Fitting a nanobody to a RidA family protein

An aspartate on the target, a RidA family protein from Pseudomonadota, has two jobs in the starting complex: it pairs with a nanobody arginine and hydrogen-bonds, backbone to backbone, with the nanobody's CDR3 loop. Beside it lies a largely hydrophobic helical face. All the structures and outcomes here come from computation, and none has been checked by experiment.

The target sequence is: MLEAVRSVADYHTLDEAEVLIGYMDGAAGLTGARNMTRSYWHGWRNGAVDAGFVDPDEAQLELEIDFATLAEL

The starting nanobody is: QVQLVESGGGLVQAGGSLRLSCAASGFTRSPIVMYWYRQAPGKEREWVAAIMVPSGITEYADSVKGRFTISRDNAKNTVYLQMNSLKPEDTAVYYCYVPQRGEYWGQGTQVTVSA

In silico complex, binder last:
Amino acid sequence: MLEAVRSVADYHTLDEAEVLIGYMDGAAGLTGARNMTRSYWHGWRNGAVDAGFVDPDEAQLELEIDFATLAEL
Amino acid sequence: QVQLVESGGGLVQAGGSLRLSCAASGFTRSPIVMYWYRQAPGKEREWVAAIMVPSGITEYADSVKGRFTISRDNAKNTVYLQMNSLKPEDTAVYYCYVPQRGEYWGQGTQVTVSA
Repeated sequence: MLEAVRSVADYHTLDEAEVLIGYMDGAAGLTGARNMTRSYWHGWRNGAVDAGFVDPDEAQLELEIDFATLAEL
Repeated sequence: QVQLVESGGGLVQAGGSLRLSCAASGFTRSPIVMYWYRQAPGKEREWVAAIMVPSGITEYADSVKGRFTISRDNAKNTVYLQMNSLKPEDTAVYYCYVPQRGEYWGQGTQVTVSA
């Protein structure tokens, strides 16, 4: 099981090119690929949530708060 | 309320260039990814390009690679599509698209490429 991304520091460990590809698939409503990387899966979940196919989970909400807190600095 | 406003479309000869803009406003959080799609008459809407707004990482459809460049100006919350070496096959209405707990589309801007 791939561990969810919950903080900005953890997000920066990901491969953003894979995040973008996953995001595009999730936002298109496509089924995620088997053996997907953590980076791809993170993107896919956020794309699916952003397009309205699934509800946000706890990790995504925590990450959103962390980004907002850092933007205040 | 969310608004996406495209501009920059027009009539151009094959081999020419156009630059499209999409200004985004009214989002409760900044978009993560902004897209360009297009729809030619009688065809389904097709994806053209995407950009991850914070980092600037991009992806393109094979049909436009090397000819089109997507970019952003984060200070203005605006995304651009530079279209070079235009072909009649690029004729379409071009749409800006943002997913954010729903699907948000602009009204579209017409691009017409004459032979």

Numbering runs sequentially along each chain, without an antibody scheme. The aspartate is the target's Asp50, and the helical face includes its Leu20, Ile21, Tyr23 and Met24. Every mutation is in the nanobody, and each mutant is built on the running best and compared with it.

We begin with Ile32His in CDR1, where the isoleucine rests against the target's Tyr23. The mutant is predicted to be a better binder than the start and becomes the running best. The histidine has no steady contact, but the nanobody's Arg29 now leans on the target's Glu64, and its Pro31 on the target's Tyr11 and Phe67. The benefit may come from how the loop settles.

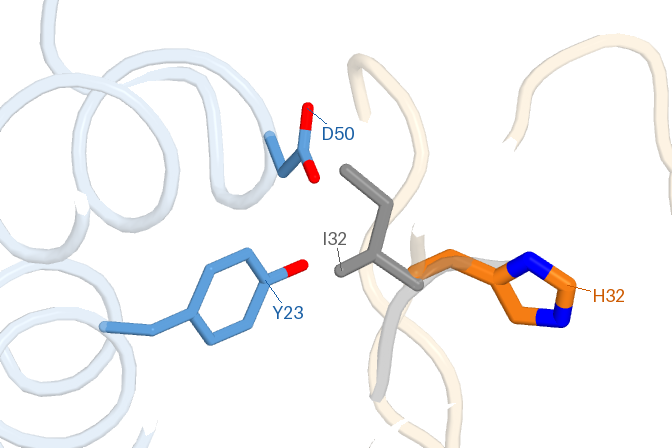
Ile32His near the target's Tyr23 and Asp50, with the old side chain gray, the new one orange and target residues blue. These views use one predicted model apiece and draw its polar contacts as dashes; the text goes by what most predictions agree on, which may be fewer bonds.

Pro54Arg replaces a CDR2 proline with no lasting hold on the target. Predicted affinity improves, and the mutation is kept. Arg54 forms a salt bridge with the target's Glu64 and lies against Phe67, a plausible fit for a long side chain with a charged tip. The nanobody's His32 also engages the target's Tyr23 and Asp50, while Pro31 gives up its contacts.

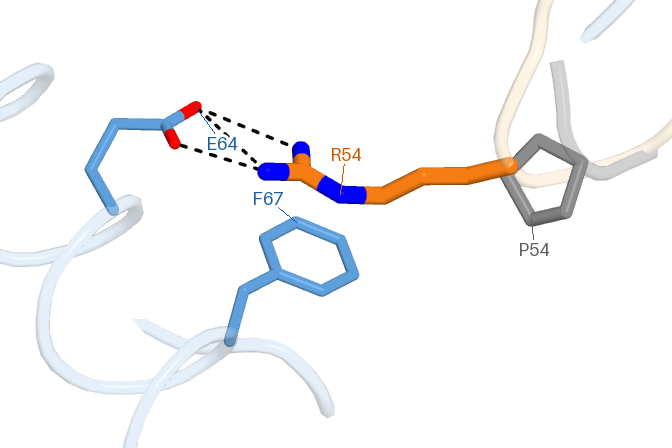
Pro54Arg with the target's Glu64 and Phe67.

Ile57Gln changes a CDR2 residue that touches the target's Glu16. The modelled interaction is essentially undisturbed, so isoleucine stays. Glutamine reaches the target's Ala17 and Leu20 as well, without apparent benefit.

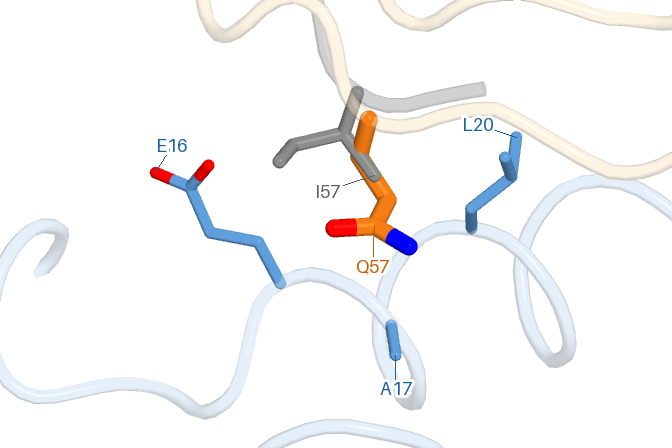
Ile57Gln with the target's Glu16, Ala17 and Leu20.

Arg101Gly strips the side chain from a CDR3 residue whose backbone bonds to the target's Asp50. Once it is made, the predicted interaction is preserved, and the running best stands. Glycine makes the same backbone bond, which probably explains why the arginine is dispensable.

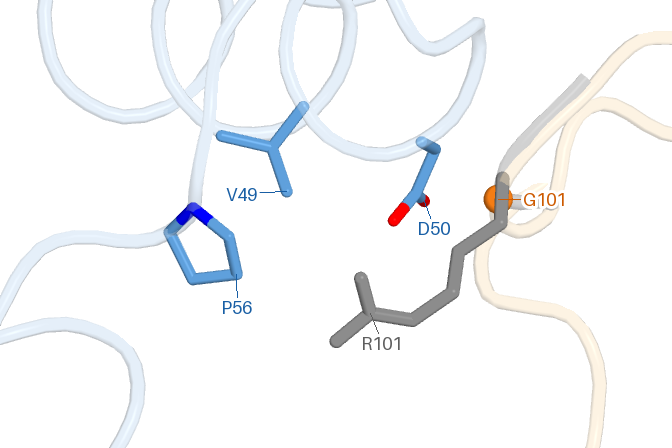
Arg101Gly with the target's Val49, Asp50 and Pro56.

Ile51Val shortens a CDR2 residue with no regular target contact. It seems inconsequential for predicted binding and is not adopted. Valine stays clear of the target too.

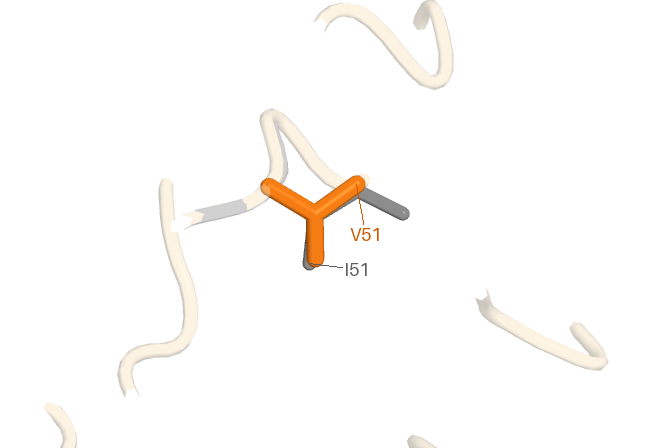
Ile51Val, with no target residue close enough to draw.

Glu59Lys reverses a charge lying over the target's Leu20, Ile21 and Met24. Our screen predicts about the same binding, and glutamate remains. Lysine keeps the contacts with Ile21 and Met24, suggesting that the sign of the charge matters little here.

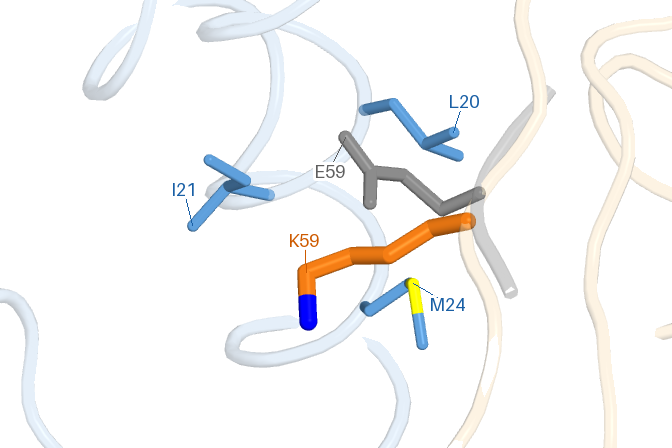
Glu59Lys with the target's Leu20, Ile21 and Met24.

Ala50His/Arg54Thr/Thr58Asp alters CDR2, where Ala50 touches the target's Met24, Arg54 holds its Glu64 and Phe67, and Thr58 grazes its Leu20. This mutant is predicted to be a far worse binder and is discarded. The model cannot place it reliably, so there are no new contacts to read. Crowding at position 50 and loss of the arginine are both possible causes.

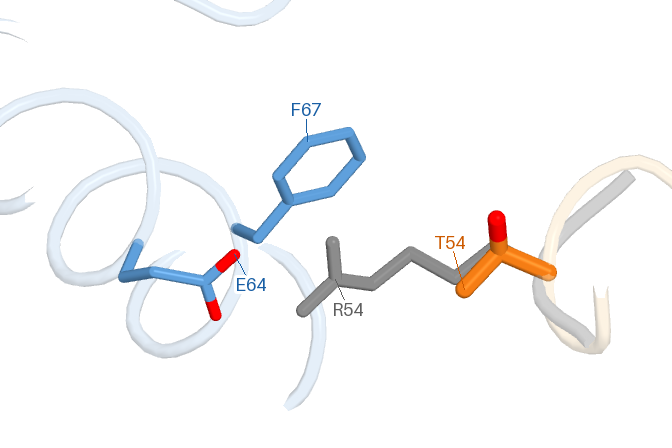
Arg54Thr with the target's Glu64 and Phe67, the mutant overlaid on the earlier design's pose.

Arg54Phe changes only the arginine that meets the target's Glu64 and Phe67. Predicted affinity is reduced, so arginine stays. Phenylalanine holds on to neither partner, which suggests that bulk cannot substitute for a flexible, positively charged side chain.

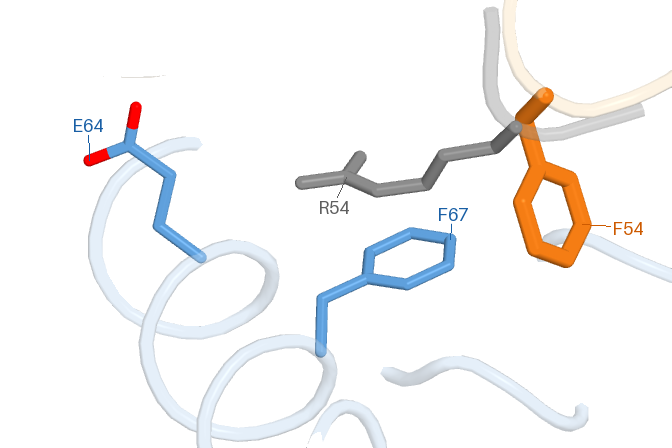
Arg54Phe with the target's Glu64 and Phe67.

Tyr35Trp/Arg54Ile/Thr58Ser enlarges a tyrosine that sits against the target's Tyr23 and Met24, and again replaces Arg54 and the peripheral Thr58. The modelled interaction is badly undermined, and the mutant is dropped. Trp35 adds the target's Ala27, Ser58 still only brushes Leu20, and Ile54 finds no partner. Losing the arginine likely contributes, and the larger ring may too.

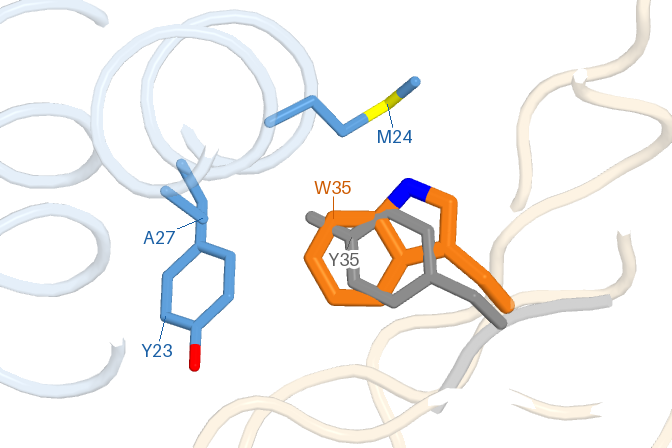
Tyr35Trp with the target's Tyr23, Met24 and Ala27.

Tyr35Ala/Gln100Asn/Arg101Gly shrinks the same tyrosine, along with two CDR3 residues that bond to the backbone of the target's Asp50. With these in place, the predicted interaction is strengthened, giving a new running best. The backbone bonds survive, and Ala35 retains the target's Met24. The nanobody's Tyr37, Trp47 and Ala50 gain contacts with the target's Met24, Ile21 and Leu20, respectively. Removing the ring may let the helix nestle closer, but although Arg101Gly alone was neutral, the other two mutations cannot be separated.

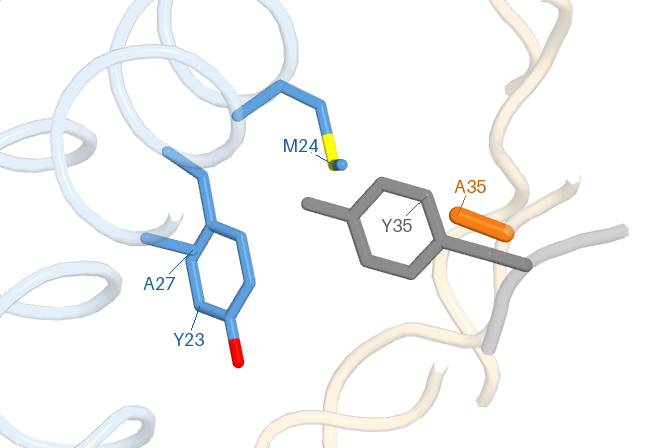
Tyr35Ala with the target's Tyr23, Met24 and Ala27.

Ser55Ile replaces a CDR2 serine that hydrogen-bonds to the target's Glu16. It appears unfavorable to binding in the model and is set aside. Isoleucine touches the glutamate but has no hydroxyl to offer it. The nanobody also loses its Arg54 salt bridge and contacts from His32 and Met52, so the serine may help position its neighbors.

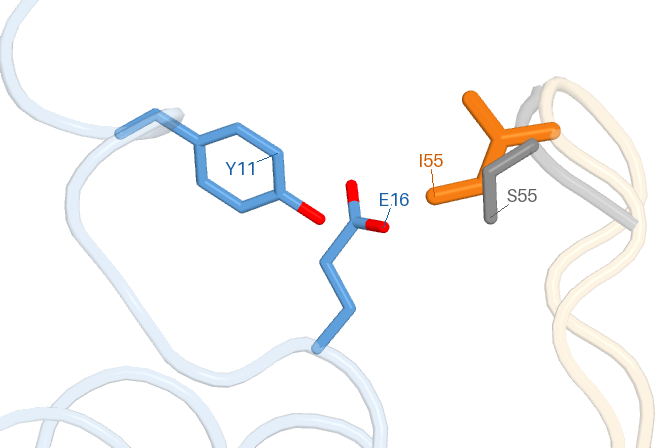
Ser55Ile with the target's Tyr11 and Glu16.

Glu59Phe substitutes a ring for the glutamate, which now lies along the target's Ala17, Leu20 and Ile21. The screen predicts much weaker binding, so glutamate stays. Phe59 meets the target's Glu16 and Leu20, and the whole nanobody shifts. Despite some new packing, its Arg29 loses the salt bridge to the target's Asp50, and its His32 loses hydrogen bonds to Asp50 and Glu64. Since lysine was tolerated, this spot may need a flexible, polar side chain.

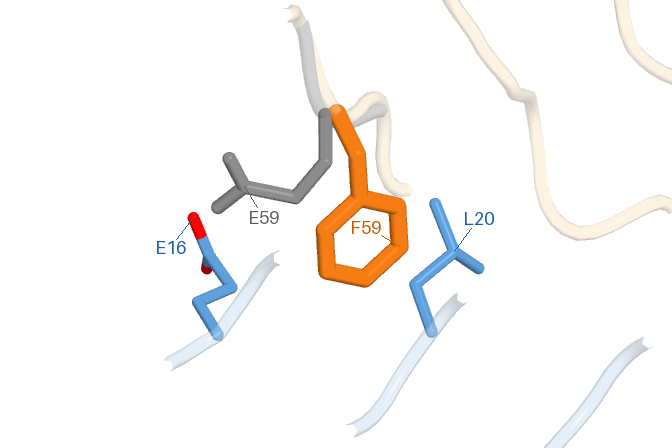
Glu59Phe with the target's Glu16 and Leu20, the old binder overlaid on the new pose.

In Ile51Val/Gly102Lys/Glu103Arg, the old isoleucine skims the target's Leu20, the glycine bonds to the backbone of its Asp50, and the glutamate lies against its Ala51 and Phe53. The mutant is predicted to be a better binder, and all three mutations carry forward. Val51 and Lys102 behave like their predecessors, while Arg103 keeps the packing and adds a hydrogen bond to the target's Ala51 backbone. That bond may help, as may extra positive charge facing an acidic target, but neither CDR3 mutation is tested alone.

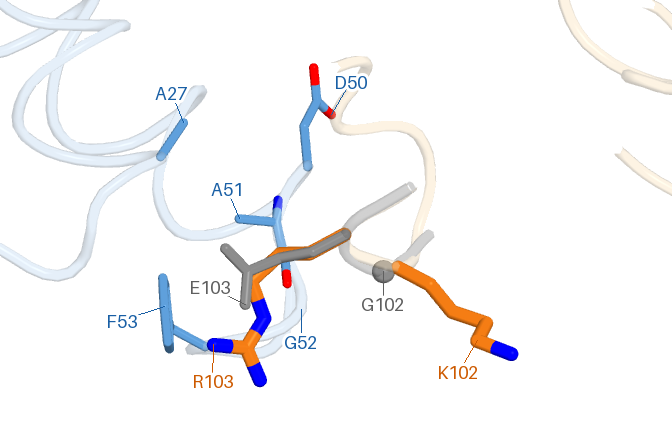
Glu103Arg and Gly102Lys with the target's Ala27, Asp50, Ala51, Gly52 and Phe53.

Arg29Leu/Val33Ile/Thr58Ile changes the arginine paired with the target's Asp50, a valine against its Leu20 and Tyr23, and the threonine at the edge of its Leu20. Predicted affinity falls sharply, and the running best is retained. Leu29 has no steady partner, Ile33 trades the target's Leu20 for Met24, and Ile58 remains marginal. The nanobody's Met52 also slips off the target's Glu16 and Val19. The missing salt bridge is a likely culprit, though not an isolated one.

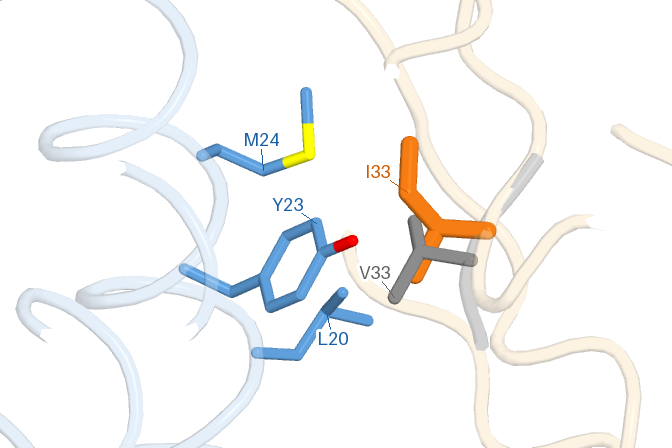
Val33Ile with the target's Leu20, Tyr23 and Met24.

Tyr97His/Asn100Leu/Arg103Ser reworks CDR3. Tyr97 touches the target's Met24 and Ala27 and hydrogen-bonds to the Ala27 backbone, while Asn100 and Arg103 hold the target's Asp50 and Ala51. The modelled interaction is undermined, and none of the three is kept. Leu100 preserves the backbone bond, but His97 loses its grip, Ser103 hardly reaches the target, and the nanobody's Arg29 salt bridge disappears. The shorter side chains at 97 and 103 probably cannot span the gap.

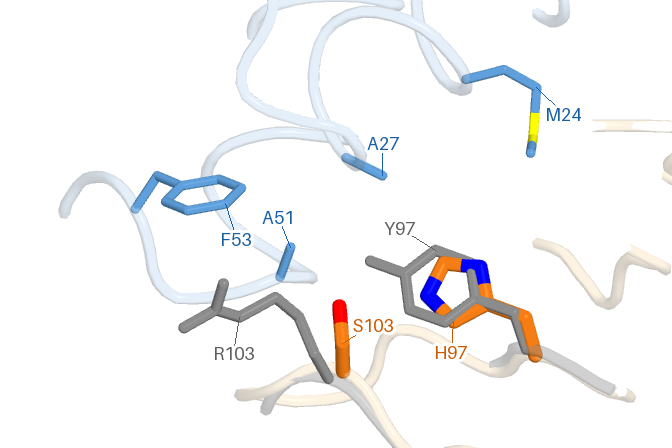
Arg103Ser and Tyr97His with the target's Met24, Ala27, Ala51 and Phe53.

Arg54Ile/Tyr97Phe/Lys102Leu replaces the arginine, now resting on the target's Phe67, the tyrosine bonded to its Ala27, and the lysine whose backbone meets its Asp50. Once these are made, the predicted interaction is greatly weakened, so they are left behind. Ile54 makes no steady contact, Phe97 touches Ala27 without a hydrogen bond, and Leu102 only brushes Asp50. The nanobody's Trp47 gains a bond to the target's Asp25, but its Arg29, His32 and Ser55 each lose a polar link. The cost plausibly reflects these combined losses.

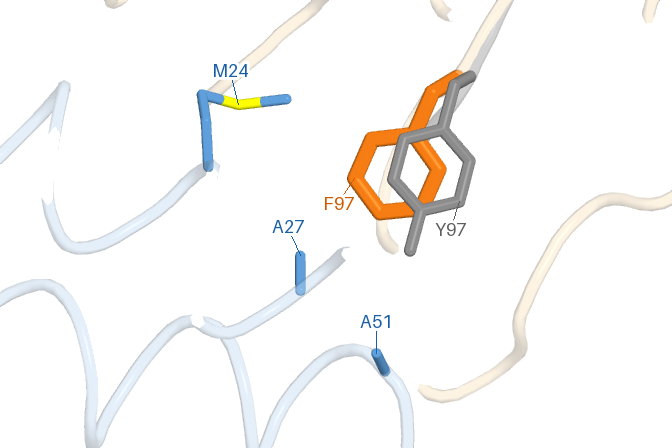
Tyr97Phe with the target's Met24, Ala27 and Ala51.

Gly101Arg restores the original residue where glycine bonds to the backbone of the target's Asp50. It seems to make little difference to predicted binding, and glycine stays. The bond persists, again suggesting that the main chain does the work.

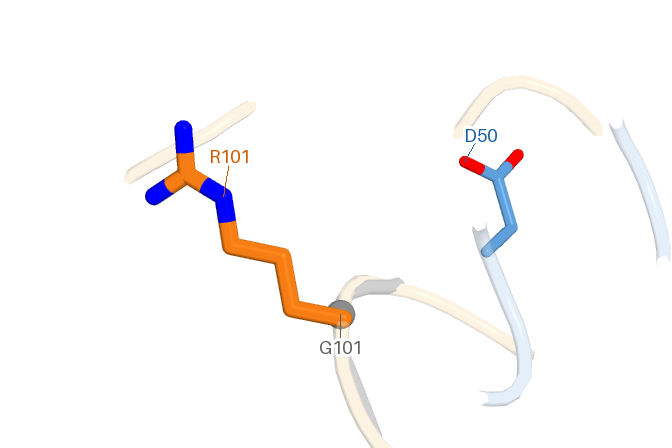
Gly101Arg with the target's Asp50.

Met52Asn replaces a CDR2 methionine spread across the target's Glu16, Val19 and Leu20. The screen predicts weaker binding, so methionine is retained. Asparagine only grazes the target's Tyr11 and Leu20, and the nanobody's His32 loses the target's Tyr23. A short polar side chain apparently cannot cover this greasy patch.

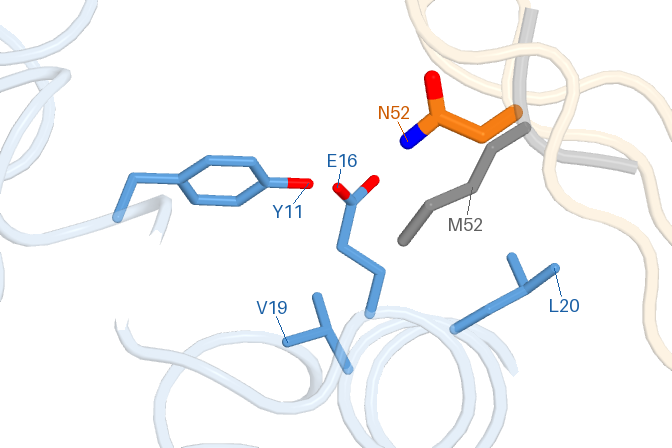
Met52Asn with the target's Tyr11, Glu16, Val19 and Leu20.

The overall best design carries Ile32His/Tyr35Ala/Ile51Val/Pro54Arg/Gln100Asn/Arg101Gly/Gly102Lys/Glu103Arg. It is predicted to bind far better than the start, with a confidently modelled interface.

Its sequence is: QVQLVESGGGLVQAGGSLRLSCAASGFTRSPHVMAWYRQAPGKEREWVAAVMVRSGITEYADSVKGRFTISRDNAKNTVYLQMNSLKPEDTAVYYCYVPNGKRYWGQGTQVTVSA

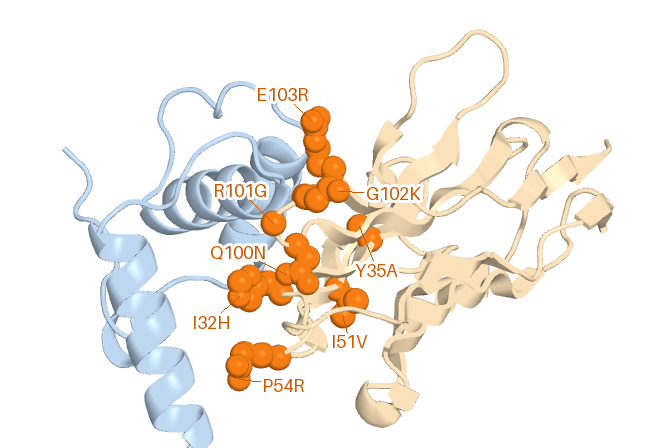
The final complex, with the target pale blue, the nanobody pale orange and side chains that differ from the start as orange spheres.

The predictions favor a binder that covers the target's Val19, Leu20, Tyr23 and Met24 with close-fitting hydrophobic side chains: here Val33, Ala50, Met52 and Pro99, with a small residue at 35 and Tyr37 and Trp47 alongside. Around that core they favor hydrogen-bond donors and positive charge. The nanobody's Arg29 and His32 meet the target's Asp50, His32 also reaches Glu64, Ser55 bonds to Glu16, and Tyr97 and Arg103 bond to the backbones of Ala27 and Ala51. Arginine is preferred at 54, although in the final model it keeps the target's Phe67 without the earlier salt bridge. Positions 100 to 102 need to present their backbone to the target's Asp50, and 101 accepts glycine or arginine. The models argue against phenylalanine at 54 or 59, isoleucine at 55, a short polar residue at 52, and combinations that trade the surrounding polar contacts for hydrophobic bulk.